The target was a bacteriocin immunity protein from Ligilactobacillus equi, one of the proteins that protect bacteria from their own antimicrobial peptides. The binder was a 126-residue nanobody, numbered here sequentially along its chain.

Target sequence: MKHEERLAELNNKLGAFYEALDNETAQALVREAYYQINQGSPQANYHAIPQAMQELKRGLGTLSMRRANYLTGQSALLWRELEPYTRQSFLQNIGLARGYFG

Starting nanobody: QVQLVESGGGPVEAGGSLRLSCAASGRTSSIFLMAWFRQAPGKEREFLSVLFKDDRLLSIADSVKGRFTMSRDPAKITVYLQMNGLKPEDTAVYYCAAMGPRDMGSPYSPESYADWGQGTQVTVSS

Folding the sequences together gives this model.
Amino acid sequence: MKHEERLAELNNKLGAFYEALDNETAQALVREAYYQINQGSPQANYHAIPQAMQELKRGLGTLSMRRANYLTGQSALLWRELEPYTRQSFLQNIGLARGYFG
Amino acid sequence: QVQLVESGGGPVEAGGSLRLSCAASGRTSSIFLMAWFRQAPGKEREFLSVLFKDDRLLSIADSVKGRFTMSRDPAKITVYLQMNGLKPEDTAVYYCAAMGPRDMGSPYSPESYADWGQGTQVTVSS
Repeated sequence: MKHEERLAELNNKLGAFYEALDNETAQALVREAYYQINQGSPQANYHAIPQAMQELKRGLGTLSMRRANYLTGQSALLWRELEPYTRQSFLQNIGLARGYFG
Repeated sequence: QVQLVESGGGPVEAGGSLRLSCAASGRTSSIFLMAWFRQAPGKEREFLSVLFKDDRLLSIADSVKGRFTMSRDPAKITVYLQMNGLKPEDTAVYYCAAMGPRDMGSPYSPESYADWGQGTQVTVSS
């Protein structure tokens, strides 16, 4: 139950970020992250979050190397809200992960 | 605001096939996902299939996997549900639904979808 609310919060942030992007390649990366965290059972979805978000961060970093300033204004602010989901410690603090599978 | 119109339902014999269509209009640039659900008499709406508007199938329900296929027309905002090997238990009103980025939630929950068509009846006879 709490995991469903937390996943919904992440999905909403992904949606806001998606809408703020003006780059199709960046949007495709967000679709892939959404795909990865919404494929299976609620428990499998929760466990997919750190890897999916790390892959999103990596893909955006690659785009930044090719195209300067692709994250500007609103999209940069929204990425700051999303970046913590790449870290296991943050997920534990908000109840999406306990050190082991809980 | 997005309008969705389903078509292609009707009576069909068991073992037969139908292809449903759902045409979207209005503010279609705000669509992230399009999905099919169905509702049989006296039952809750049942998730069937969902794809990203921009191409890729996200999921299809196990209960119809292998018989139903969801696809889209790349030139239009239209999705299809190809239904093969139809059975009497497939009798239901079939609904098209759309989810935008501002309302993203679980793709399997009807509550995540802001826009719904009026439905098209599929009736499968023995």

The site spanned two helical stretches of the target, one bearing N11, G15, Y18 and E19, the other R31, E32, Y34 and Y35, followed by a loop with N38 and Q39. The nanobody met it with F32 and L33 from CDR1, F52, R56 and L58 from CDR2, and CDR3 residues between P101 and Y108, including M104, which lay against the target's G15 and Y34.

Every structure and every effect on binding described here was computed, not measured. Each round edited the incumbent, the best nanobody so far, and was judged against it.

## Round 1: P101G

Computationally, the binder carrying P101G bound unfavorably compared with the incumbent. The CDR3 proline had packed against the target's G15, Y18 and E19, whereas glycine offered only a backbone hydrogen bond to E19. In this setting, that bond apparently did not repay the loss of the ring's surface and rigidity. The edit was dropped.

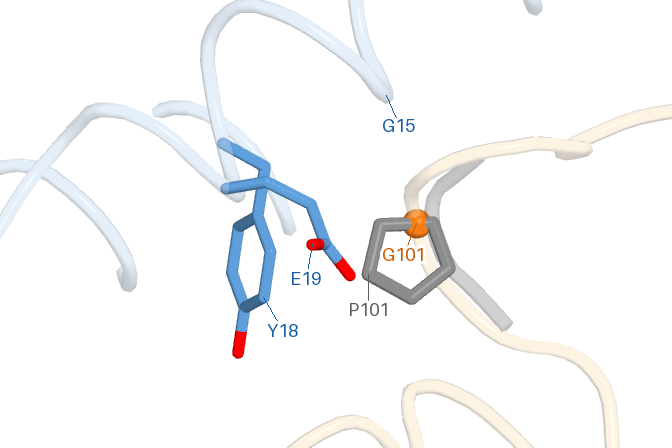
P101G beside target G15, Y18 and E19, with the old side chain in gray, the new in orange and target residues in blue. Throughout, dashed lines are the polar contacts of just the one model drawn; the text follows the consensus of the predictions, so the two can differ.

## Round 2: G105L

For the binder carrying G105L, the predicted association with the target was on par with the incumbent. This CDR3 position hydrogen-bonded to the target's Y34 through its backbone both before and after. Leucine apparently fitted but found nothing to pack against, and glycine stayed.

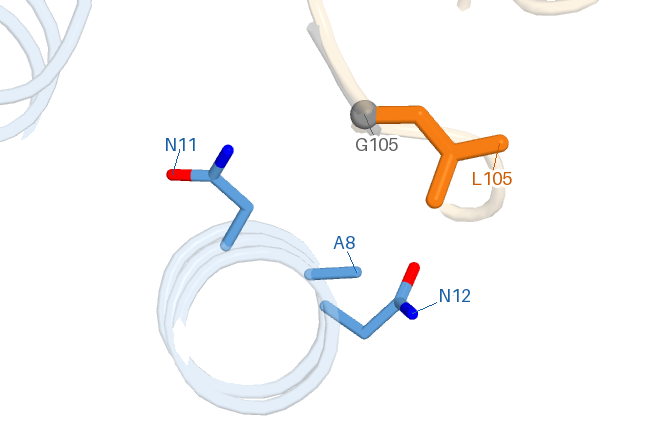
G105L with target A8, N11 and N12.

## Round 3: L33G and F52P

Modelled binding strength for the L33G and F52P variant seemed lower than for the incumbent. In CDR1, glycine gave up the leucine's contact with target Y34. In CDR2, proline kept target Y35 but lost R31 and Y34. The binder's D54 gained contacts, although its K53 came near the like-charged target R31. Stripping hydrophobic cover from Y34 probably hurt, and neither edit was kept.

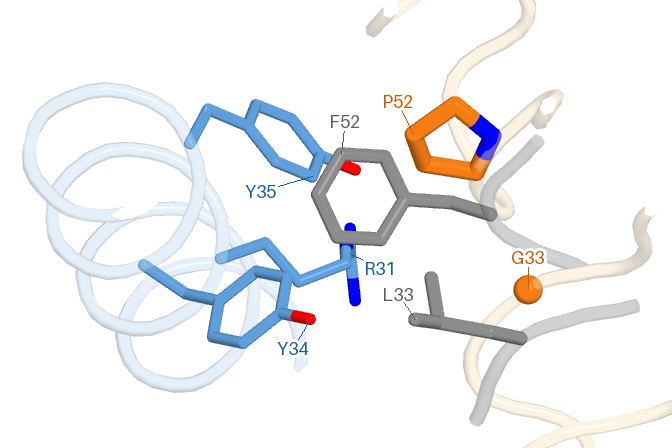
F52P and L33G with target R31, Y34 and Y35.

## Round 4: P107D

P107D was predicted to cause a severe impairment. The CDR3 proline had rested on the target's N38. Aspartate traded that for a backbone hydrogen bond to target Y34, and the binder's Y108 lost its bond to the N38 backbone. Proline, which was retained, may have held the loop in shape for its neighbor.

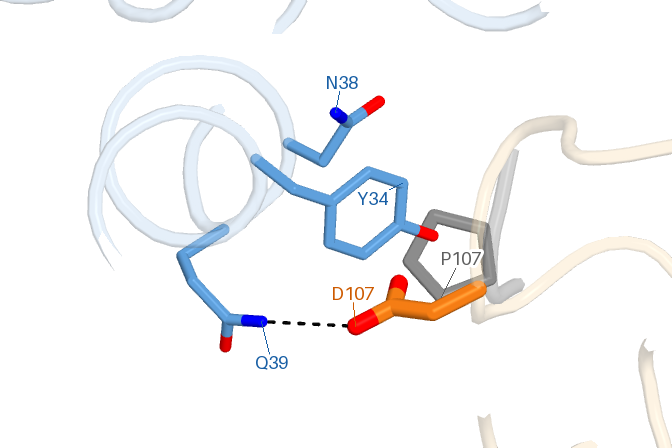
P107D with target Y34, N38 and Q39.

## Round 5: R56I and G105L

Once R56I and G105L were introduced, the nanobody became a much weaker binder in the model. R56 in CDR2 had formed a salt bridge with target E32 and lain against Y35, and isoleucine did neither. L105 preserved the backbone bond to target Y34. Since G105L alone had been neutral, losing the long, positive arginine was the likely cause. Both edits were discarded.

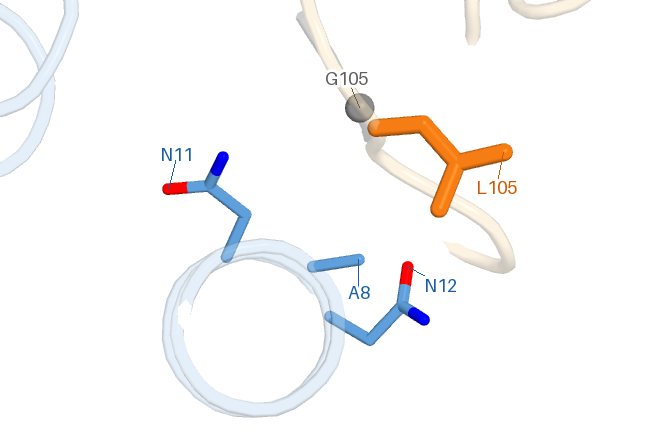
G105L with target A8, N11 and N12.

## Round 6: D54I

Computationally, the binder carrying D54I bound comparably to the incumbent. The CDR2 aspartate had only grazed the target's Y18 and R31, while isoleucine packed against R31. The added contact may have been offset by removing a negative charge near that arginine. Aspartate stayed.

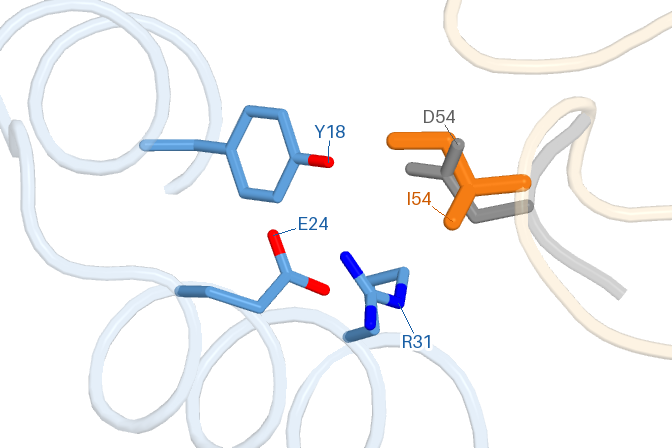
D54I with target Y18, E24 and R31.

## Round 7: F32Y and S106D

For the binder carrying F32Y and S106D, the predicted association was strongly disfavored relative to the incumbent. Tyrosine in CDR1 matched the phenylalanine's packing on target Y18, R31 and Y34. In CDR3, aspartate lost the serine's faint contacts, and the binder's M104 left target N11. These small changes hardly explained so large a drop, though burying a hydroxyl or a charge can be costly. Neither edit survived.

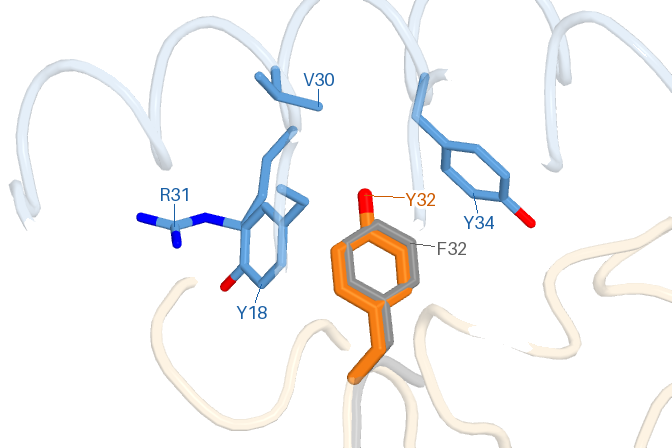
F32Y with target Y18, V30, R31 and Y34.

## Round 8: R102P and S106T

Binding for the R102P and S106T variant was predicted to be weaker than for the incumbent. At CDR3 position 102, packing on target E19 gave way to a backbone hydrogen bond to N12, while T106 stayed peripheral. The binder's P101 and M104 gained contacts, but P101 lost target Y18, F32 lost R31 and F52 lost Y35. A reshaped loop may have disturbed the aromatic packing, and the pair was rejected.

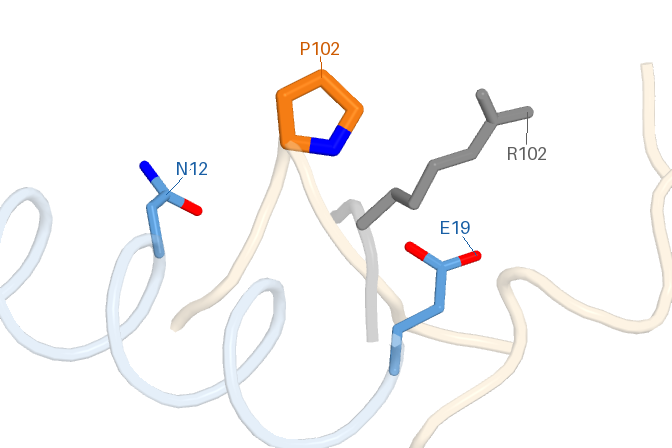
R102P with target N12 and E19.

## Round 9: F52W

F52W was a probable impairment, according to the computation. Tryptophan still reached the target's R31 and Y34 but no longer Y35. The binder's L58 also lost target Y34, and Y108 lost its bond to the N38 backbone. The larger ring seemed to unsettle a close fit, so phenylalanine remained.

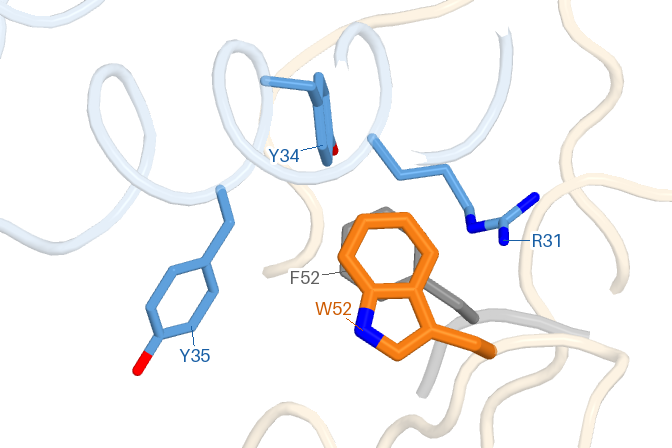
F52W with target R31, Y34 and Y35.

## Round 10: F52Y and D54N

With F52Y and D54N introduced, the nanobody was expected to bind far more weakly. Y52 held target Y34 and Y35 but lost R31, N54 made no lasting contact, and the binder's L58 again came off Y34. Position 54 had tolerated isoleucine, which cast suspicion on the new hydroxyl at 52, though neither edit was tested alone. Both were dropped.

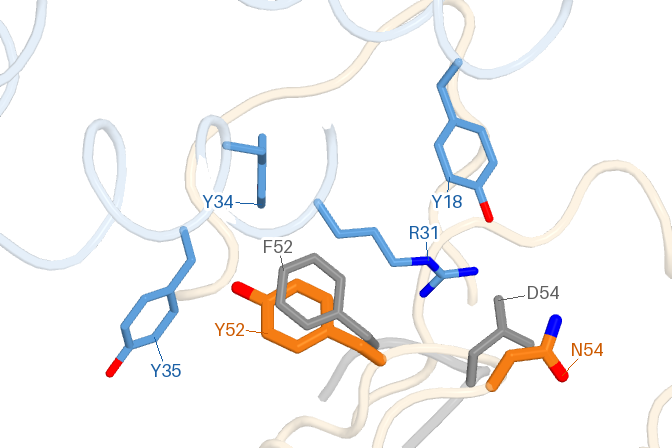
F52Y and D54N with target Y18, R31, Y34 and Y35.

## Round 11: L57H and Y108W

Computationally, the binder carrying L57H and Y108W bound unfavorably compared with the incumbent. In CDR2, histidine turned a marginal position into one that hydrogen-bonded to target E32 and packed on E32 and Y35. In CDR3, tryptophan touched target Q39 but lacked the tyrosine's bonds to the N38 and Q39 backbone. The binder's F52 and L58 also shed contacts. The losses seemed to outweigh the gains, and the incumbent stood.

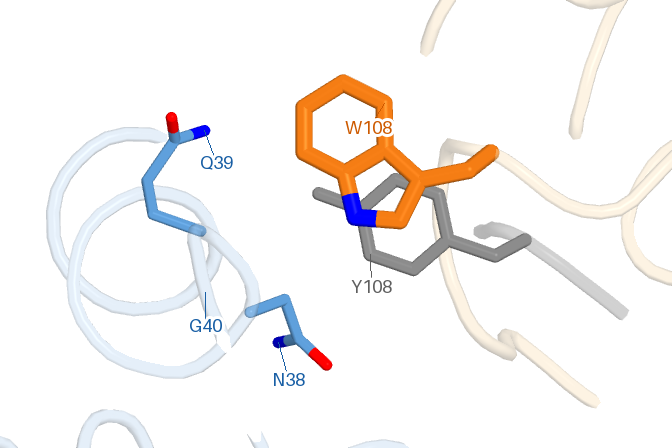
Y108W with target N38, Q39 and G40.

## Round 12: F32N

For the binder carrying F32N, the computed association was heavily disfavored relative to the incumbent. Phenylalanine had packed against target Y18, R31 and Y34. With asparagine, the nanobody could not be placed reliably, so its contacts were unknown. A small polar side chain was presumably a poor partner for this aromatic patch, and the edit was discarded.

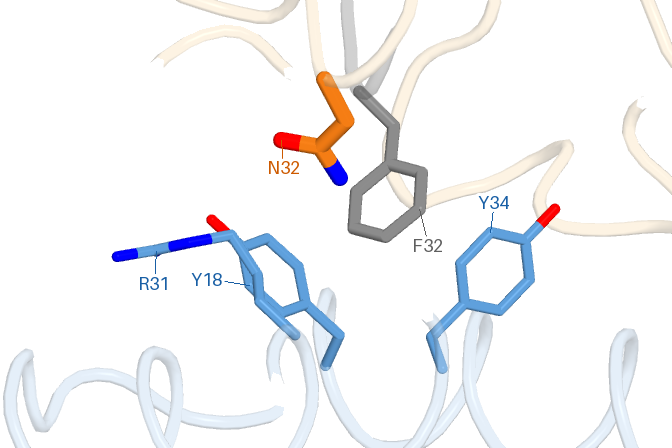
F32N with target Y18, R31 and Y34.

## Round 13: G105Y

Predicted binding strength for the G105Y variant was higher than for the incumbent. In place of glycine's backbone bond to target Y34, tyrosine packed on A8 and made backbone hydrogen bonds to N11 and N12. The binder's L58 also gained packing on target Q39. The long, flat ring apparently engaged helical surface that leucine had left unused. This variant became the incumbent.

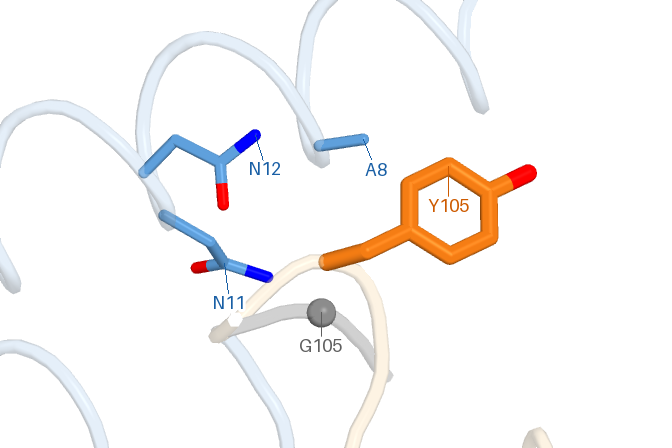
G105Y with target A8, N11 and N12.

## Round 14: L58V and P101L

L58V with P101L amounted to a large predicted impairment. L101 preserved the proline's packing on target G15, Y18 and E19, but the shorter V58 lost the leucine's hold on Y34, Y35 and Q39. Salt bridges from binder R56 to target E32 and from R102 to E19 also vanished. The contacts pointed toward a loosened CDR2, without isolating either edit. Neither was kept.

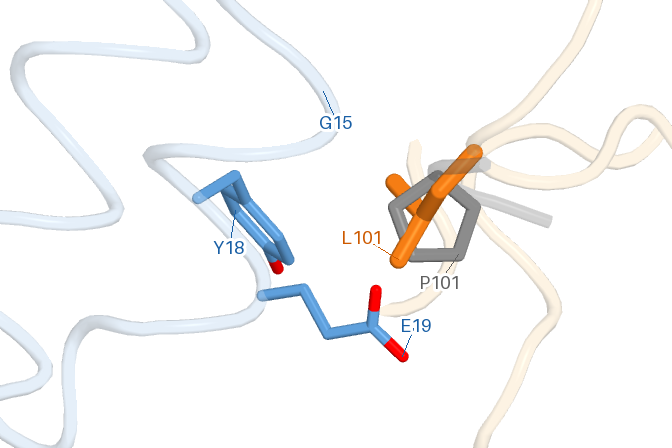
P101L with target G15, Y18 and E19.

## Round 15: D103N

Once D103N was introduced, the nanobody was neither a tighter nor a weaker binder in the model. Both side chains only brushed the target's N12, suggesting that charge mattered little at this CDR3 position. Aspartate was retained.

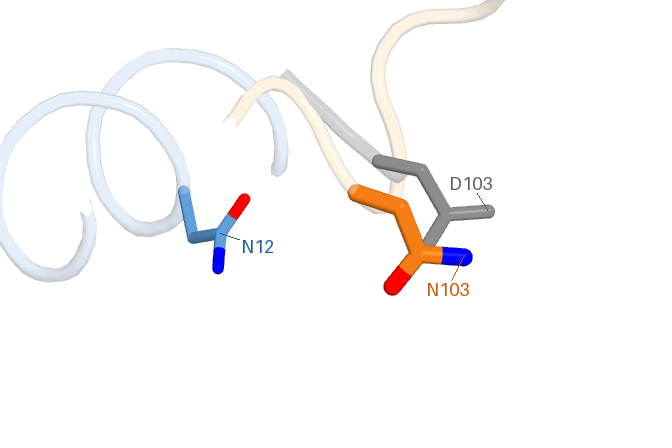
D103N with target N12.

## Round 16: F32I and P101G

Computationally, the binder carrying F32I and P101G bound favorably compared with the incumbent. I32 kept only target Y18, and G101 exchanged packing for a backbone hydrogen bond to E19. The binder's R102 lost its salt bridge to E19, but D55 reached target R31, P107 reached Y34, and L58 swapped packing on Q39 for a backbone bond.

P101G alone had been unfavorable in the starting nanobody, so its effect seemed to depend on its surroundings. Both old side chains had touched Y18, and shrinking them together may have let the loops settle differently. Both edits were carried forward.

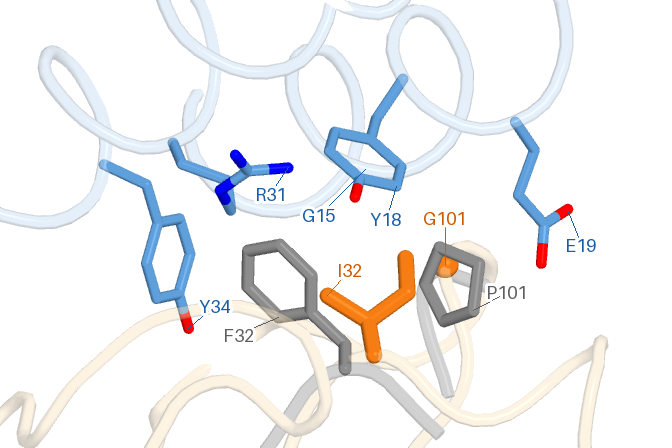
P101G and F32I with target G15, Y18, E19, R31 and Y34.

## Round 17: L58P and G101T

For the binder carrying L58P and G101T, the modelled association was strongly disfavored relative to the incumbent. P58 lost the packing on target Y34 and Y35 and the backbone bond to Q39, which may reflect proline's lack of an amide hydrogen. T101 touched target G15 instead of bonding to E19. The nanobody shifted on the target, and its R56 left E32 and Y35. The pair was rejected.

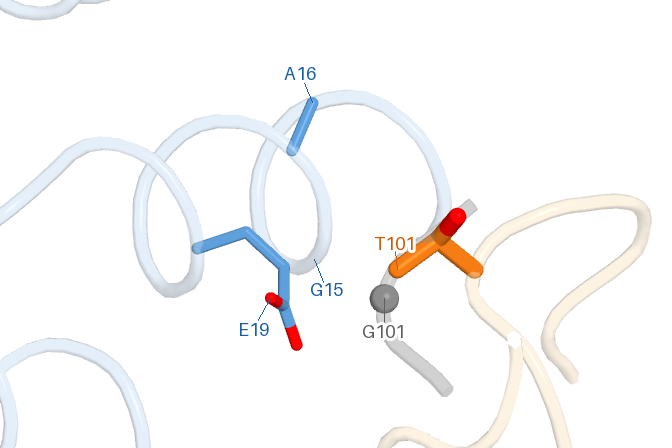
G101T with target G15, A16 and E19.

## Round 18: I32F

Computed binding strength for the I32F variant was far lower than for the incumbent. Phenylalanine regained target R31 and Y34, while the binder's M104 exchanged a backbone bond to Y34 for one to N12. These contacts did not readily explain the drop. The reversal did show that, alongside G101 and Y105, the model preferred isoleucine, which stayed.

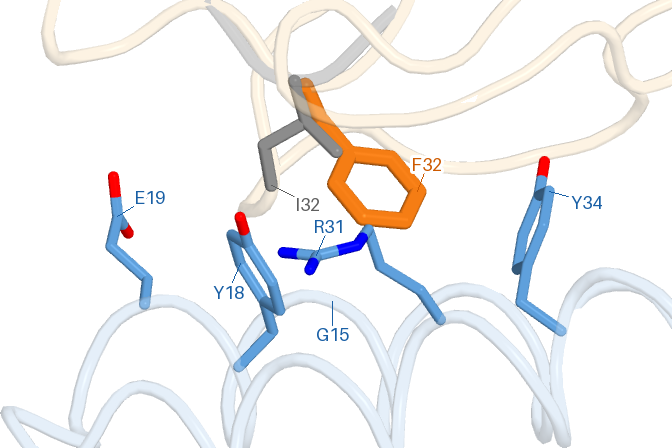
I32F with target G15, Y18, E19, R31 and Y34.

## Round 19: Y105G and E111S

Y105G with E111S was a probable impairment in the model. Glycine gave up target A8, N11 and N12 and returned to bonding with Y34. The binder's D55 lost its salt bridge to target R31, and L58 its bond to Q39. CDR3 position 111 made no stable contact either way, so removing tyrosine was the likelier cause, consistent with round 13. Both edits were dropped.

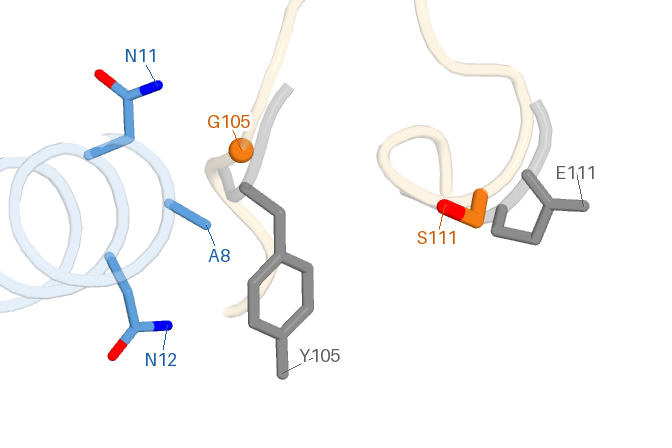
Y105G and E111S with target A8, N11 and N12.

## What the target wants

The best design overall came from round 16 and carried F32I, P101G and G105Y. It had a confidently modelled interface and was predicted to bind better than the starting nanobody.

Final nanobody: QVQLVESGGGPVEAGGSLRLSCAASGRTSSIILMAWFRQAPGKEREFLSVLFKDDRLLSIADSVKGRFTMSRDPAKITVYLQMNGLKPEDTAVYYCAAMGGRDMYSPYSPESYADWGQGTQVTVSS

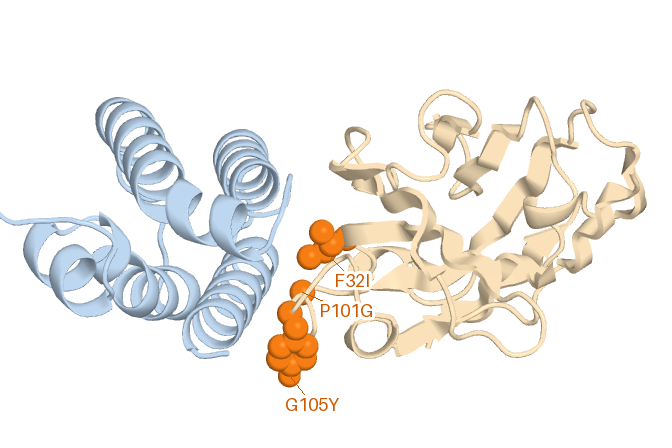
The final complex, with the target in pale blue, the binder in pale orange and side chains that differ from the start as orange spheres.

The predictions favored hydrophobic cover around the target's Y34 and Y35, supplied by binder L33, F52, L58, M104 and P107. They favored opposite charges alongside it, with binder R56 meeting target E32 and binder D55 meeting target R31. In CDR3, they favored tyrosine at 105 against target A8, N11 and N12, and Y108 bonding to the backbone of target N38. Near target Y18 and E19, the preferred combination was a compact, hydrophobic I32 with G101.

The predictions argued against asparagine at binder position 32, aspartate at 107, tryptophan at 52, and restoring F32 beside G101. Every variant that replaced F52, R56, L58 or Y108 fared worse, although most carried a second edit. Positions 54 and 103 tolerated the single edits tried, without benefit. Extra contacts did not guarantee better predicted binding, so each side chain had to be judged together with its neighbors.